Q: The target is a dual specificity protein phosphatase: MPHTRDDSSPTSSAGSPDSYETPALADLQRLIWFRGGSDNHVDQVWPNIYLGDAWAARCKTTLQSLNITHILNAADGPYSINTGARYYKDLQIEYFGVEAFDDPSFDLSIFFYDAANFIGKALNTSGGKVFVHCAMGVSRSASLVLAFLMIHKNMTLVDALKTVGSHRNICPNTGFLSQLRDLDIKLNEERKGNRESAGKEL

The starting antibody Fv is: VH: QVQLVQSGGGVVQPGRSLKLSCLASGYTVTSFYMNWVKQRPGRGLEWIGRIVPGSSVTHYNQDFKDRFTISRDKSKNTLYLQMNSLRPEDTAVYYCARGLDRFPDDWGQGTLVTVSS VL: DIQMTQSPSTLSASVGDRVTITCKASENVFRYLSWYQQKPGKAPKLLIYGATILHTGVPSRFSGSGSGTDFTLTISSLQPDDFATYYCGQFHKDPQTFGQGTKVEVK

The two are predicted to dock like this:
């Protein structure tokens, strides 16, 4: 439960699909300021989805204890978090690497759908559990989990932020929030269009 | 082996310029955040700025932005700090550092710059 | 600019002691906090990033805790190699800023 005197989040948008409007960037940043989540190396943020840092990614005993079957590395690269399928070959883990940088100028949005599809594939696998991580597990990886919830679980950005944020204290950078905001606008317009088409066929 | 080897320091008069170099080996300088950090003798650390991986985007501490410029040359695998209009308070050891993320994690050995009148 | 305040400025300790250094940020930096060790004449060395994540090759006697504005570096059992100056640094907002340092010296 976040601090009650800091209830400045956009409260009505998430609960009413017809009235939902994507909040301004400043309101999204205010929503993230709530400290209702955990700060562990790895946290479960959705059924069978775990979000965490590079320490957890390198700790095979932790990954085994959680029965992780899929890993999405949002900080992939030879001089970044260079784990890869080879590092995990003795654990029989499906691996997907995204070479992203935690900078407002980096276009993470080009990976939103591919990452969301990998997460979705993991959840559709019997016994599937996906670990999504970057260096600190609060920006790059968090943004990709949010994109998954918006794309494949039909959540608004506000709902996705509240859901993930209640389990882990995340802080996507301002560029990633803006890119997620753009995705939210696009998805919301698609949902409105579908409802308007269905209404006209009466 | 991953290393940052610094050069280009020395003693200069106020008002002059210096260009510090930071040669990377074992990795490509454009693949990481690259930082410059200042440390005056017996003092703490002061961040000058960074350059973003895969781009020419730079971020500066406003205290240095008007006189200092960060650049790199991919063909020489070298990071640079151009220091203009040097002042006695610029006397310091200057570190280059790459970053796994925006923060410095692998540091060069430091380069002493002495500005004396 | 975000001000980083370390305490204490100087700490006298013996080998085997548990050492605790604190760092307070003037505003929320979330987990964007690193700890560095520096010995005289040497470059700083990263110990911990993201407030709690131990950098590769750093001994497990080092640990970090905290988030938001209050952070702690702990050395569980001080070793002779640990006498040095320690700095916290935030990288949430530019300019990145560092604490003024804590010198850990022989008692």
């Amino acid at each position: 439960m976040p601090h009650t005197r800091d209830d400045s989040s956009p409260t009505s948008s998430a609960g009413s699909p017809d009235s939902y409007e994507t909040p301004a960037l400043a309101d999204l940043q205010r929503l993230i300021w709530f400290r209702g989540g955990s700060d562990n190396h790895v946290d479960q943020v959705w059924p069978n989805i775990y979000l965490g840092d590079a320490w957890a990614a390198r700790c095979k005993t932790t990954l085994q204890s959680l029965n992780i079957t899929h890993i999405l590395n949002a900080a992939d690269g030879p001089y970044s978090i260079n784990t890869g399928a080879r590092y995990y070959k003795d654990l029989q883990i499906e691996y997907f690497g995204v070479e992203a940088f935690d900078d407002p100028s980096f276009d993470l949005s080009i990976f939103f759908y591919d990452a969301a599809n990998f997460i979705g594939k993991a959840l559709n696998t019997s016994g599937g559990k996906v670990f999504v991580h970057c260096a600190m597990g609060v920006s790059r990886s968090a943004s990709l989990v949010l994109a998954f919830l918006m794309i494949h679980k039909n959540m608004t950005l506000v709902d996705a932020l509240k859901t993930v944020g209640s389990h882990r204290n995340i802080c996507p950078n301002t560029g990633f929030l803006s890119q997620l905001r753009d995705l939210d606008i696009k998805l919301n317009e698609e949902r409105k269009g579908n409802r308007e088409s269905a209404g006209k066929e009466l | 082996q991953v290393q940052l080897v610094q050069s280009g320091g020395g003693v200069v008069q106020p008002g002059r310029s210096l260009k510090l170099s930071c040669l990377a080996s074992g990795y490509t300088v454009t693949s990481f955040y690259m930082n410059w950090v200042k440390q005056r003798p017996g003092r703490g650390l002061e961040w000058i700025g960074r350059i973003v991986p895969g781009s020419s985007v730079t971020h500066y501490n406003q205290d240095f932005k008007d006189r200092f410029t960060i650049s790199r040359d991919k063909s020489k695998n070298t990071l640079y700090l151009q220091m203009n209009s040097l002042r006695p308070e610029d006397t310091a050891v200057y570190y280059c550092a790459r970053g796994l993320d925006r923060f410095p994690d692998d540091w060069g050995q430091g380069t002493l710059v002495t500005v004396s009148s | 600019d975000i001000q980083m305040t370390q305490s204490p400025s100087t700490l006298s300790a013996s080998v085997g002691d548990r050492v605790t250094i604190t760092c307070k940020a003037s505003e929320n930096v979330f987990r964007y906090l690193s700890w560095y060790q520096q010995k005289p004449g040497k470059a700083p060395k990263l110990l911990i990033y993201g407030a709690t994540i131990l950098h590769t090759g750093v001994p497990s006697r080092f640990s970090g805790s905290g988030s938001g504005t209050d952070f702690t570096l702990t050395i569980s059992s001080l070793q002779p190699d640990d006498f040095a100056t320690y700095y916290c640094g935030q990288f949430h907002k530019d300019p990145q800023t560092f604490g003024q340092g804590t010198k850990v010296e022989v008692k």

A: All structures and effects here are computed predictions, not measurements, and real binding may differ.

Q: Numbering each chain sequentially, the first candidate is heavy-chain Y33F/light-chain Y32G. Heavy-chain Y33 touches target F101 and D103 and hydrogen-bonds to the D102 and D103 backbone. Light-chain Y32 meets target M136 and C171, bonding to the latter's backbone. What happens?

A: A large predicted gain makes this the running best. Phenylalanine keeps the packing without the hydrogen bonds, while glycine makes no lasting contact. Heavy-chain V57 now reaches target S105, and light-chain N28 reaches target W33. Removing bulk may let the loops settle closer, though neither mutation can be credited alone.

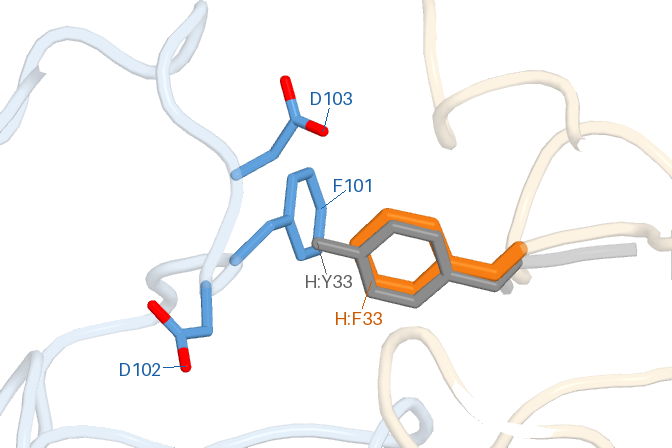
Heavy-chain Y33F, old side chain gray and new orange, with target F101, D102 and D103 in blue. Dashes in these pictures mark polar contacts in a single prediction; the text counts only contacts that most of the models share.

Q: What about heavy-chain S31D/light-chain R31T? The serine rests against target Y79. The arginine forms a salt bridge with target D53, contacts D39 and the N40 backbone, and lies near the like-charged R168.

A: This is predicted to impair binding greatly. Aspartate only grazes target Y79, and threonine only brushes D39 and V138. Losing the salt bridge is a plausible cause.

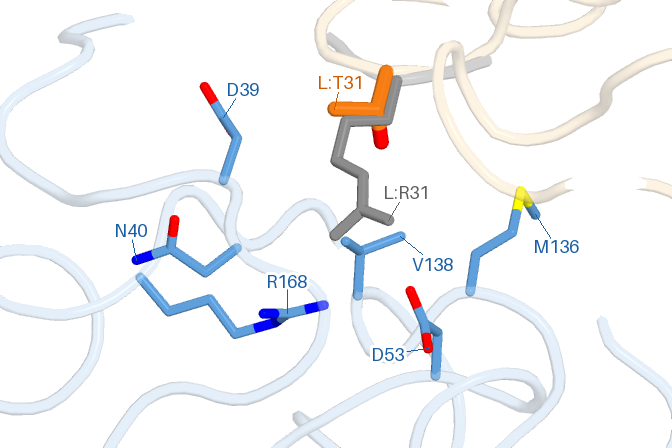
Light-chain R31T with target D39, N40, D53 and V138.

Q: Heavy-chain V52G/light-chain R31G changes that same arginine, plus a valine lying against target D103. How does it fare?

A: The predicted loss is large. The antibody cannot be placed reliably, so there are no contacts to interpret. Glycine removes both side chains and may also loosen the loops.

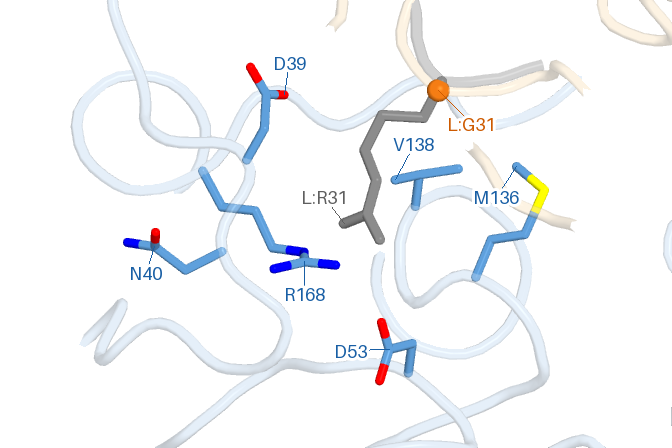
Light-chain R31G with target D39, N40 and D53.

Q: And heavy-chain V52A/R102I? The valine touches target D103, and this arginine forms a salt bridge with target D102.

A: Binding is predicted to be much impaired, again with no dependable placement. Removing a positive charge beside this acidic loop could contribute, as could shrinking the valine.

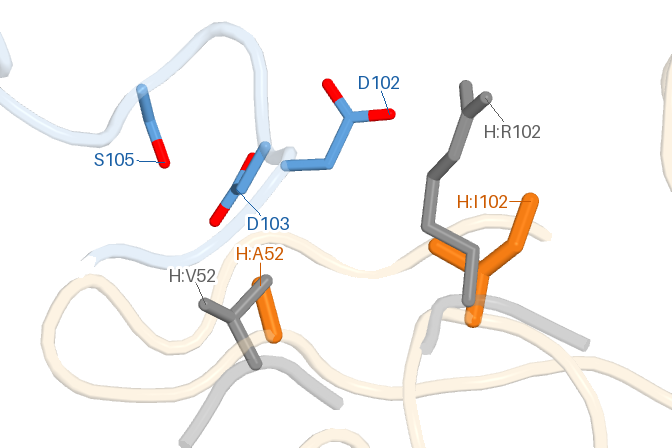
Heavy-chain V52A/R102I with target D102, D103 and S105.

Q: In heavy-chain V57I/light-chain H92N, the valine sits against target S105 and the histidine skims target C171. What follows?

A: A predicted loss. Both replacements keep similar contacts, which leaves the result largely unexplained, although heavy-chain S31 slips off target Y79.

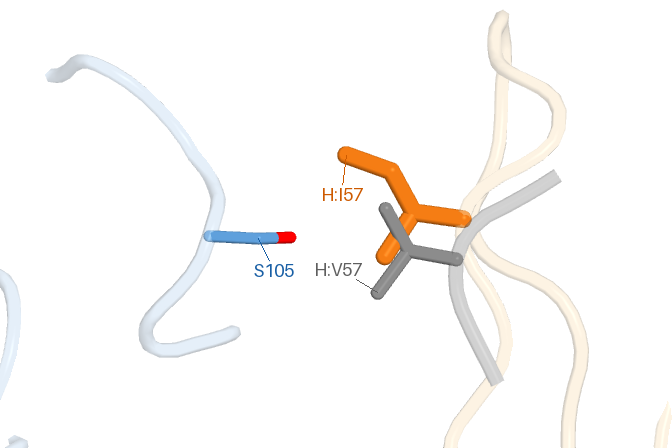
Heavy-chain V57I with target S105.

Q: What of light-chain T52N/H92F, where the old residues lightly touch target H41 and C171, respectively?

A: It is predicted to improve binding, and both mutations join the running best. Asparagine only brushes target D39 and H41, whereas phenylalanine settles against C171. A nonpolar ring suits cysteine's sulfur and may account for the gain, though it is not tested alone.

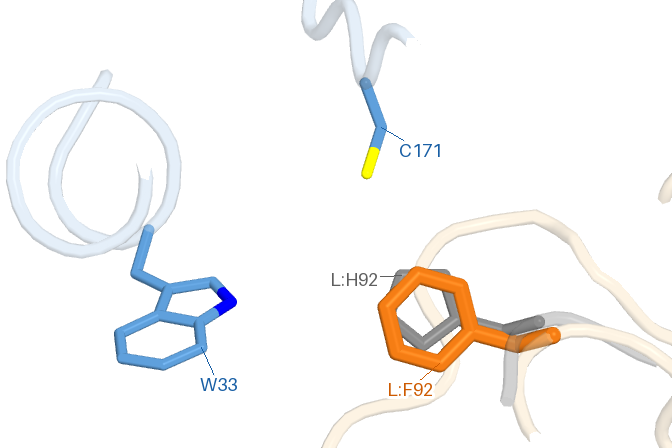
Light-chain H92F with target W33 and C171.

Q: Next is heavy-chain F33H/V52N. Both old residues lie against target D103, and the phenylalanine also meets F101.

A: That brings a large predicted loss. Both new residues hydrogen-bond to target D103, and asparagine also to S105. However, position 33 lets go of target F101, and heavy-chain V57 and H59 lose their contacts. The new bonds apparently fail to repay what they displace.

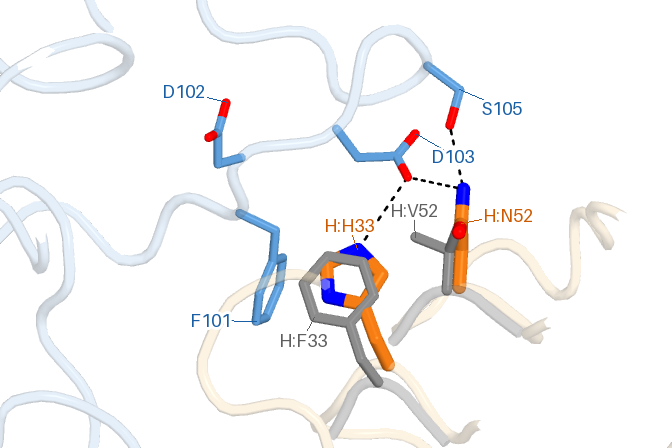
Heavy-chain F33H/V52N with target F101, D103 and S105.

Q: How about light-chain Y49N/F92A? The framework tyrosine grazes target A54 and A135, and the phenylalanine covers target C171.

A: The pair is predicted to impair binding sharply. Neither smaller residue holds a steady contact, suggesting that removing the rings leaves gaps.

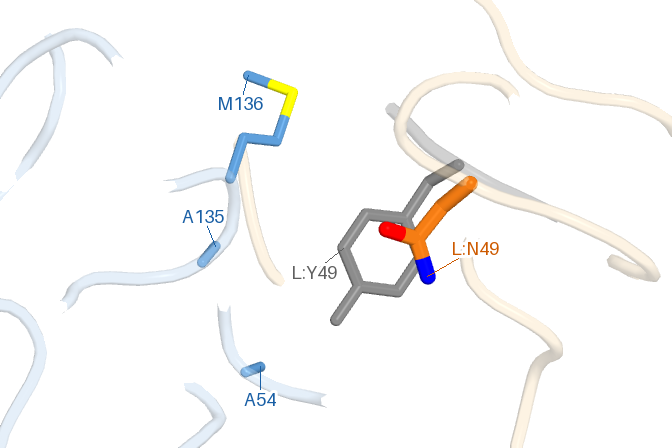
Light-chain Y49N with target A54, A135 and M136.

Q: Heavy-chain F33H/V57I alters the ring beside target F101 and D103 and the valine beside target S105. What is expected?

A: A large predicted loss. Isoleucine still meets target S105, but histidine again bonds to D103 and leaves F101. Heavy-chain H59 loses target D103, and light-chain R31 loses its salt bridge. Both F33H candidates suggest that histidine competes with heavy-chain H59 for the same aspartate.

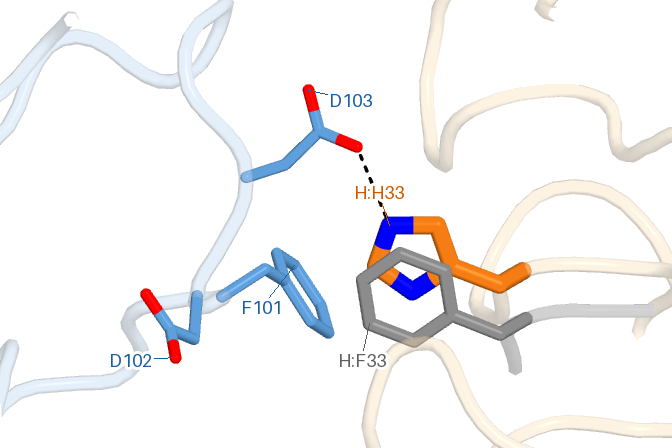
Heavy-chain F33H with target F101, D102 and D103.

Q: And heavy-chain P53V/light-chain F91Y? The proline leans on target F101, the phenylalanine on target M136.

A: Predicted binding suffers a large loss. Tyrosine retains target M136, but valine has no stable contact, and heavy-chain F32 leaves target Y79. Proline's rigid ring may both shape its loop and provide a surface for target F101.

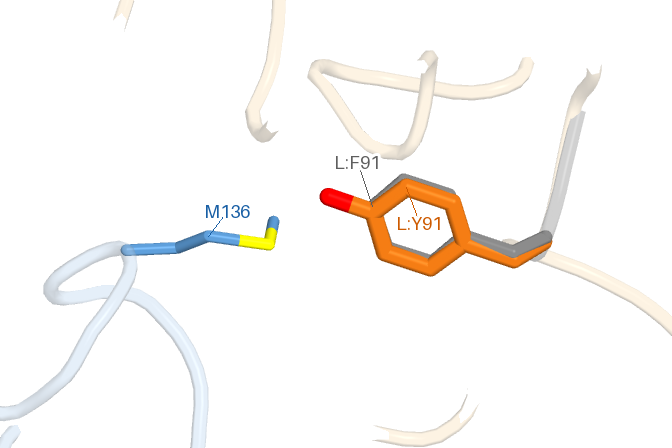
Light-chain F91Y with target M136.

Q: Heavy-chain V52D/H59N replaces two residues touching target D103, with the histidine also hydrogen-bonding to it. What results?

A: It is predicted to impair binding severely. The new aspartate sits near target D103, probably repelling it, and asparagine finds no steady partner. Light-chain R31 also loses its salt bridge.

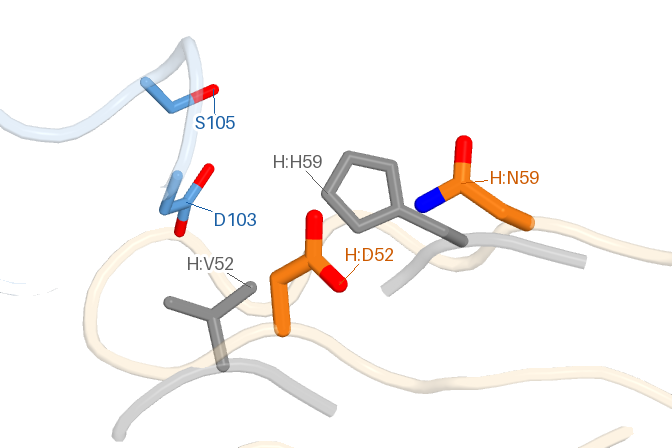
Heavy-chain V52D/H59N with target D103 and S105.

Q: What about light-chain I53V/F91I? Both old residues contact target M136, and the isoleucine also meets target D53.

A: This gives a predicted loss. Valine lies against target D53 and W55, while the new isoleucine only skims M136. Thinner coverage of that methionine might matter, but heavy-chain F103 moves onto it, so the explanation is uncertain.

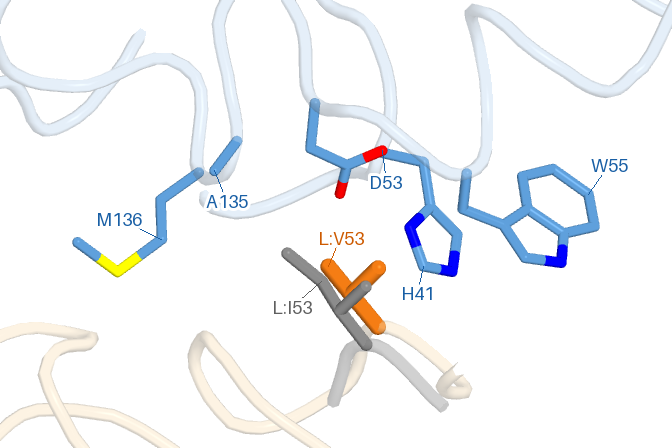
Light-chain I53V with target D53, W55 and M136.

Q: In heavy-chain H59N/light-chain R31K, the histidine bonds to target D103, while the arginine now bonds to target D53 and the M136 backbone. How does it compare?

A: It is predicted to impair binding. Asparagine scarcely reaches target D103. Lysine bonds to the target D39 backbone and stays near R168, but lacks the salt bridge, so positive charge alone seems insufficient.

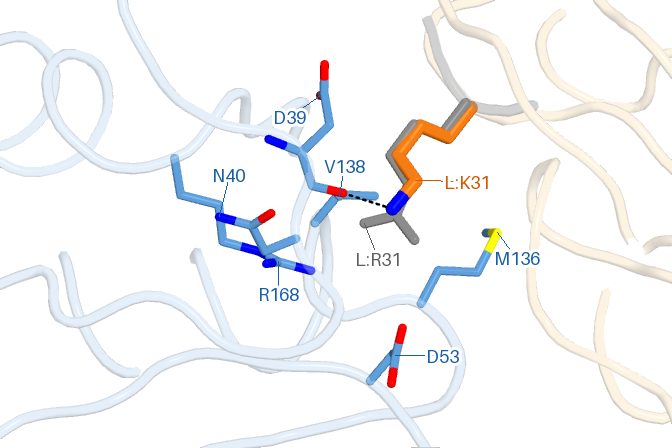
Light-chain R31K with target D39, D53, M136 and R168.

Q: And heavy-chain L100I/light-chain F92L, whose old residues rest on target S80 and C171, respectively?

A: Predicted binding is essentially unchanged, and the running best stays. Isoleucine merely brushes target Y79, while leucine keeps the C171 contact. Light-chain position 92 may need nonpolar bulk more than an aromatic ring.

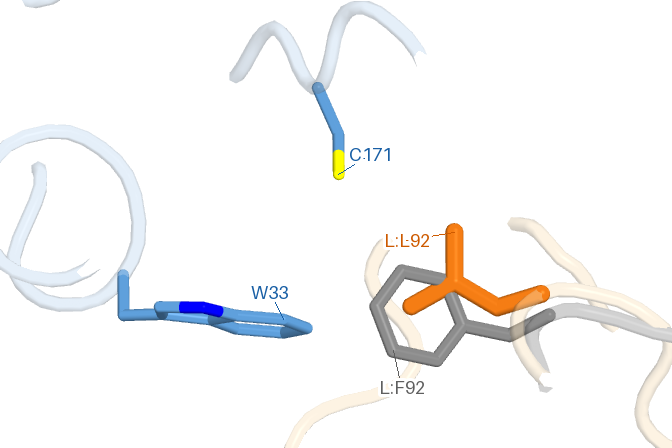
Light-chain F92L with target W33 and C171.

Q: Heavy-chain F32L/light-chain F91V replaces rings against target Y79 and M136, respectively. What happens?

A: A predicted gain makes this the running best. Leucine holds target Y79, while valine has no lasting contact. Heavy-chain F103 takes up target M136, light-chain I53 shifts from that methionine to target W55, and light-chain R31 nestles against target D53. Heavy-chain L100 leaves target S80. The benefit may come from neighbors repacking, though the earlier F91I candidate shows some similar shifts and loses.

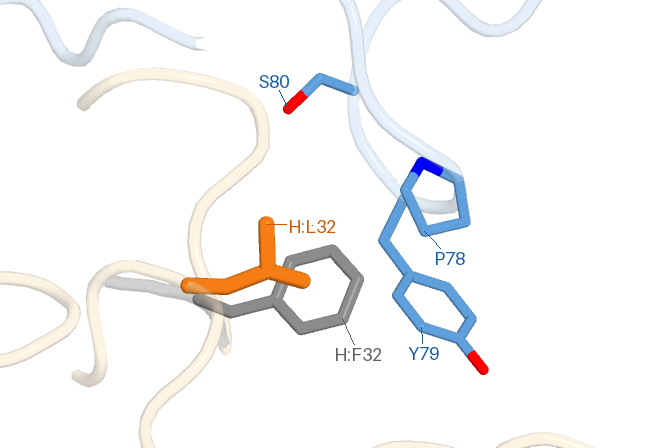
Heavy-chain F32L with target P78, Y79 and S80.

Q: Which design is best overall?

A: The one carrying heavy-chain F32L/Y33F and light-chain Y32G/T52N/F91V/H92F, with a large predicted gain over the start and a confidently modelled interface: VH: QVQLVQSGGGVVQPGRSLKLSCLASGYTVTSLFMNWVKQRPGRGLEWIGRIVPGSSVTHYNQDFKDRFTISRDKSKNTLYLQMNSLRPEDTAVYYCARGLDRFPDDWGQGTLVTVSS VL: DIQMTQSPSTLSASVGDRVTITCKASENVFRGLSWYQQKPGKAPKLLIYGANILHTGVPSRFSGSGSGTDFTLTISSLQPDDFATYYCGQVFKDPQTFGQGTKVEVK

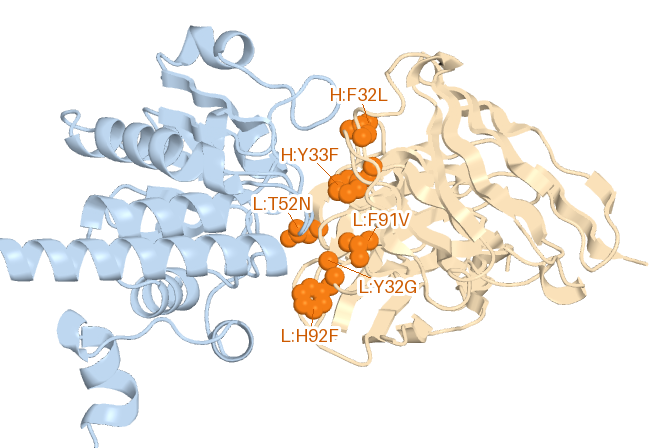
The final complex, target pale blue and antibody pale orange, with side chains that differ from the start as orange spheres.

Q: What does this target want from a binder?

A: Around target F101 and D103, the predictions favor phenylalanine at heavy-chain 33, valine at 52 and proline at 53, with H59 supplying a hydrogen bond. Leucine at heavy-chain 32 suffices to cover target Y79 alongside heavy-chain Y27, and heavy-chain D101 pairs with target R140.

On the light chain, they favor arginine at 31 for target D53, and large nonpolar residues at 30 and 92 for target W33 and C171. Smaller residues fit at light-chain 32 and 91, with heavy-chain F103 covering target M136.

They disfavor replacing light-chain R31, shrinking heavy-chain V52, placing negative charge beside target D103, or trading packing there for extra hydrogen bonds. Because the mutations come in pairs, each single-position preference remains an inference.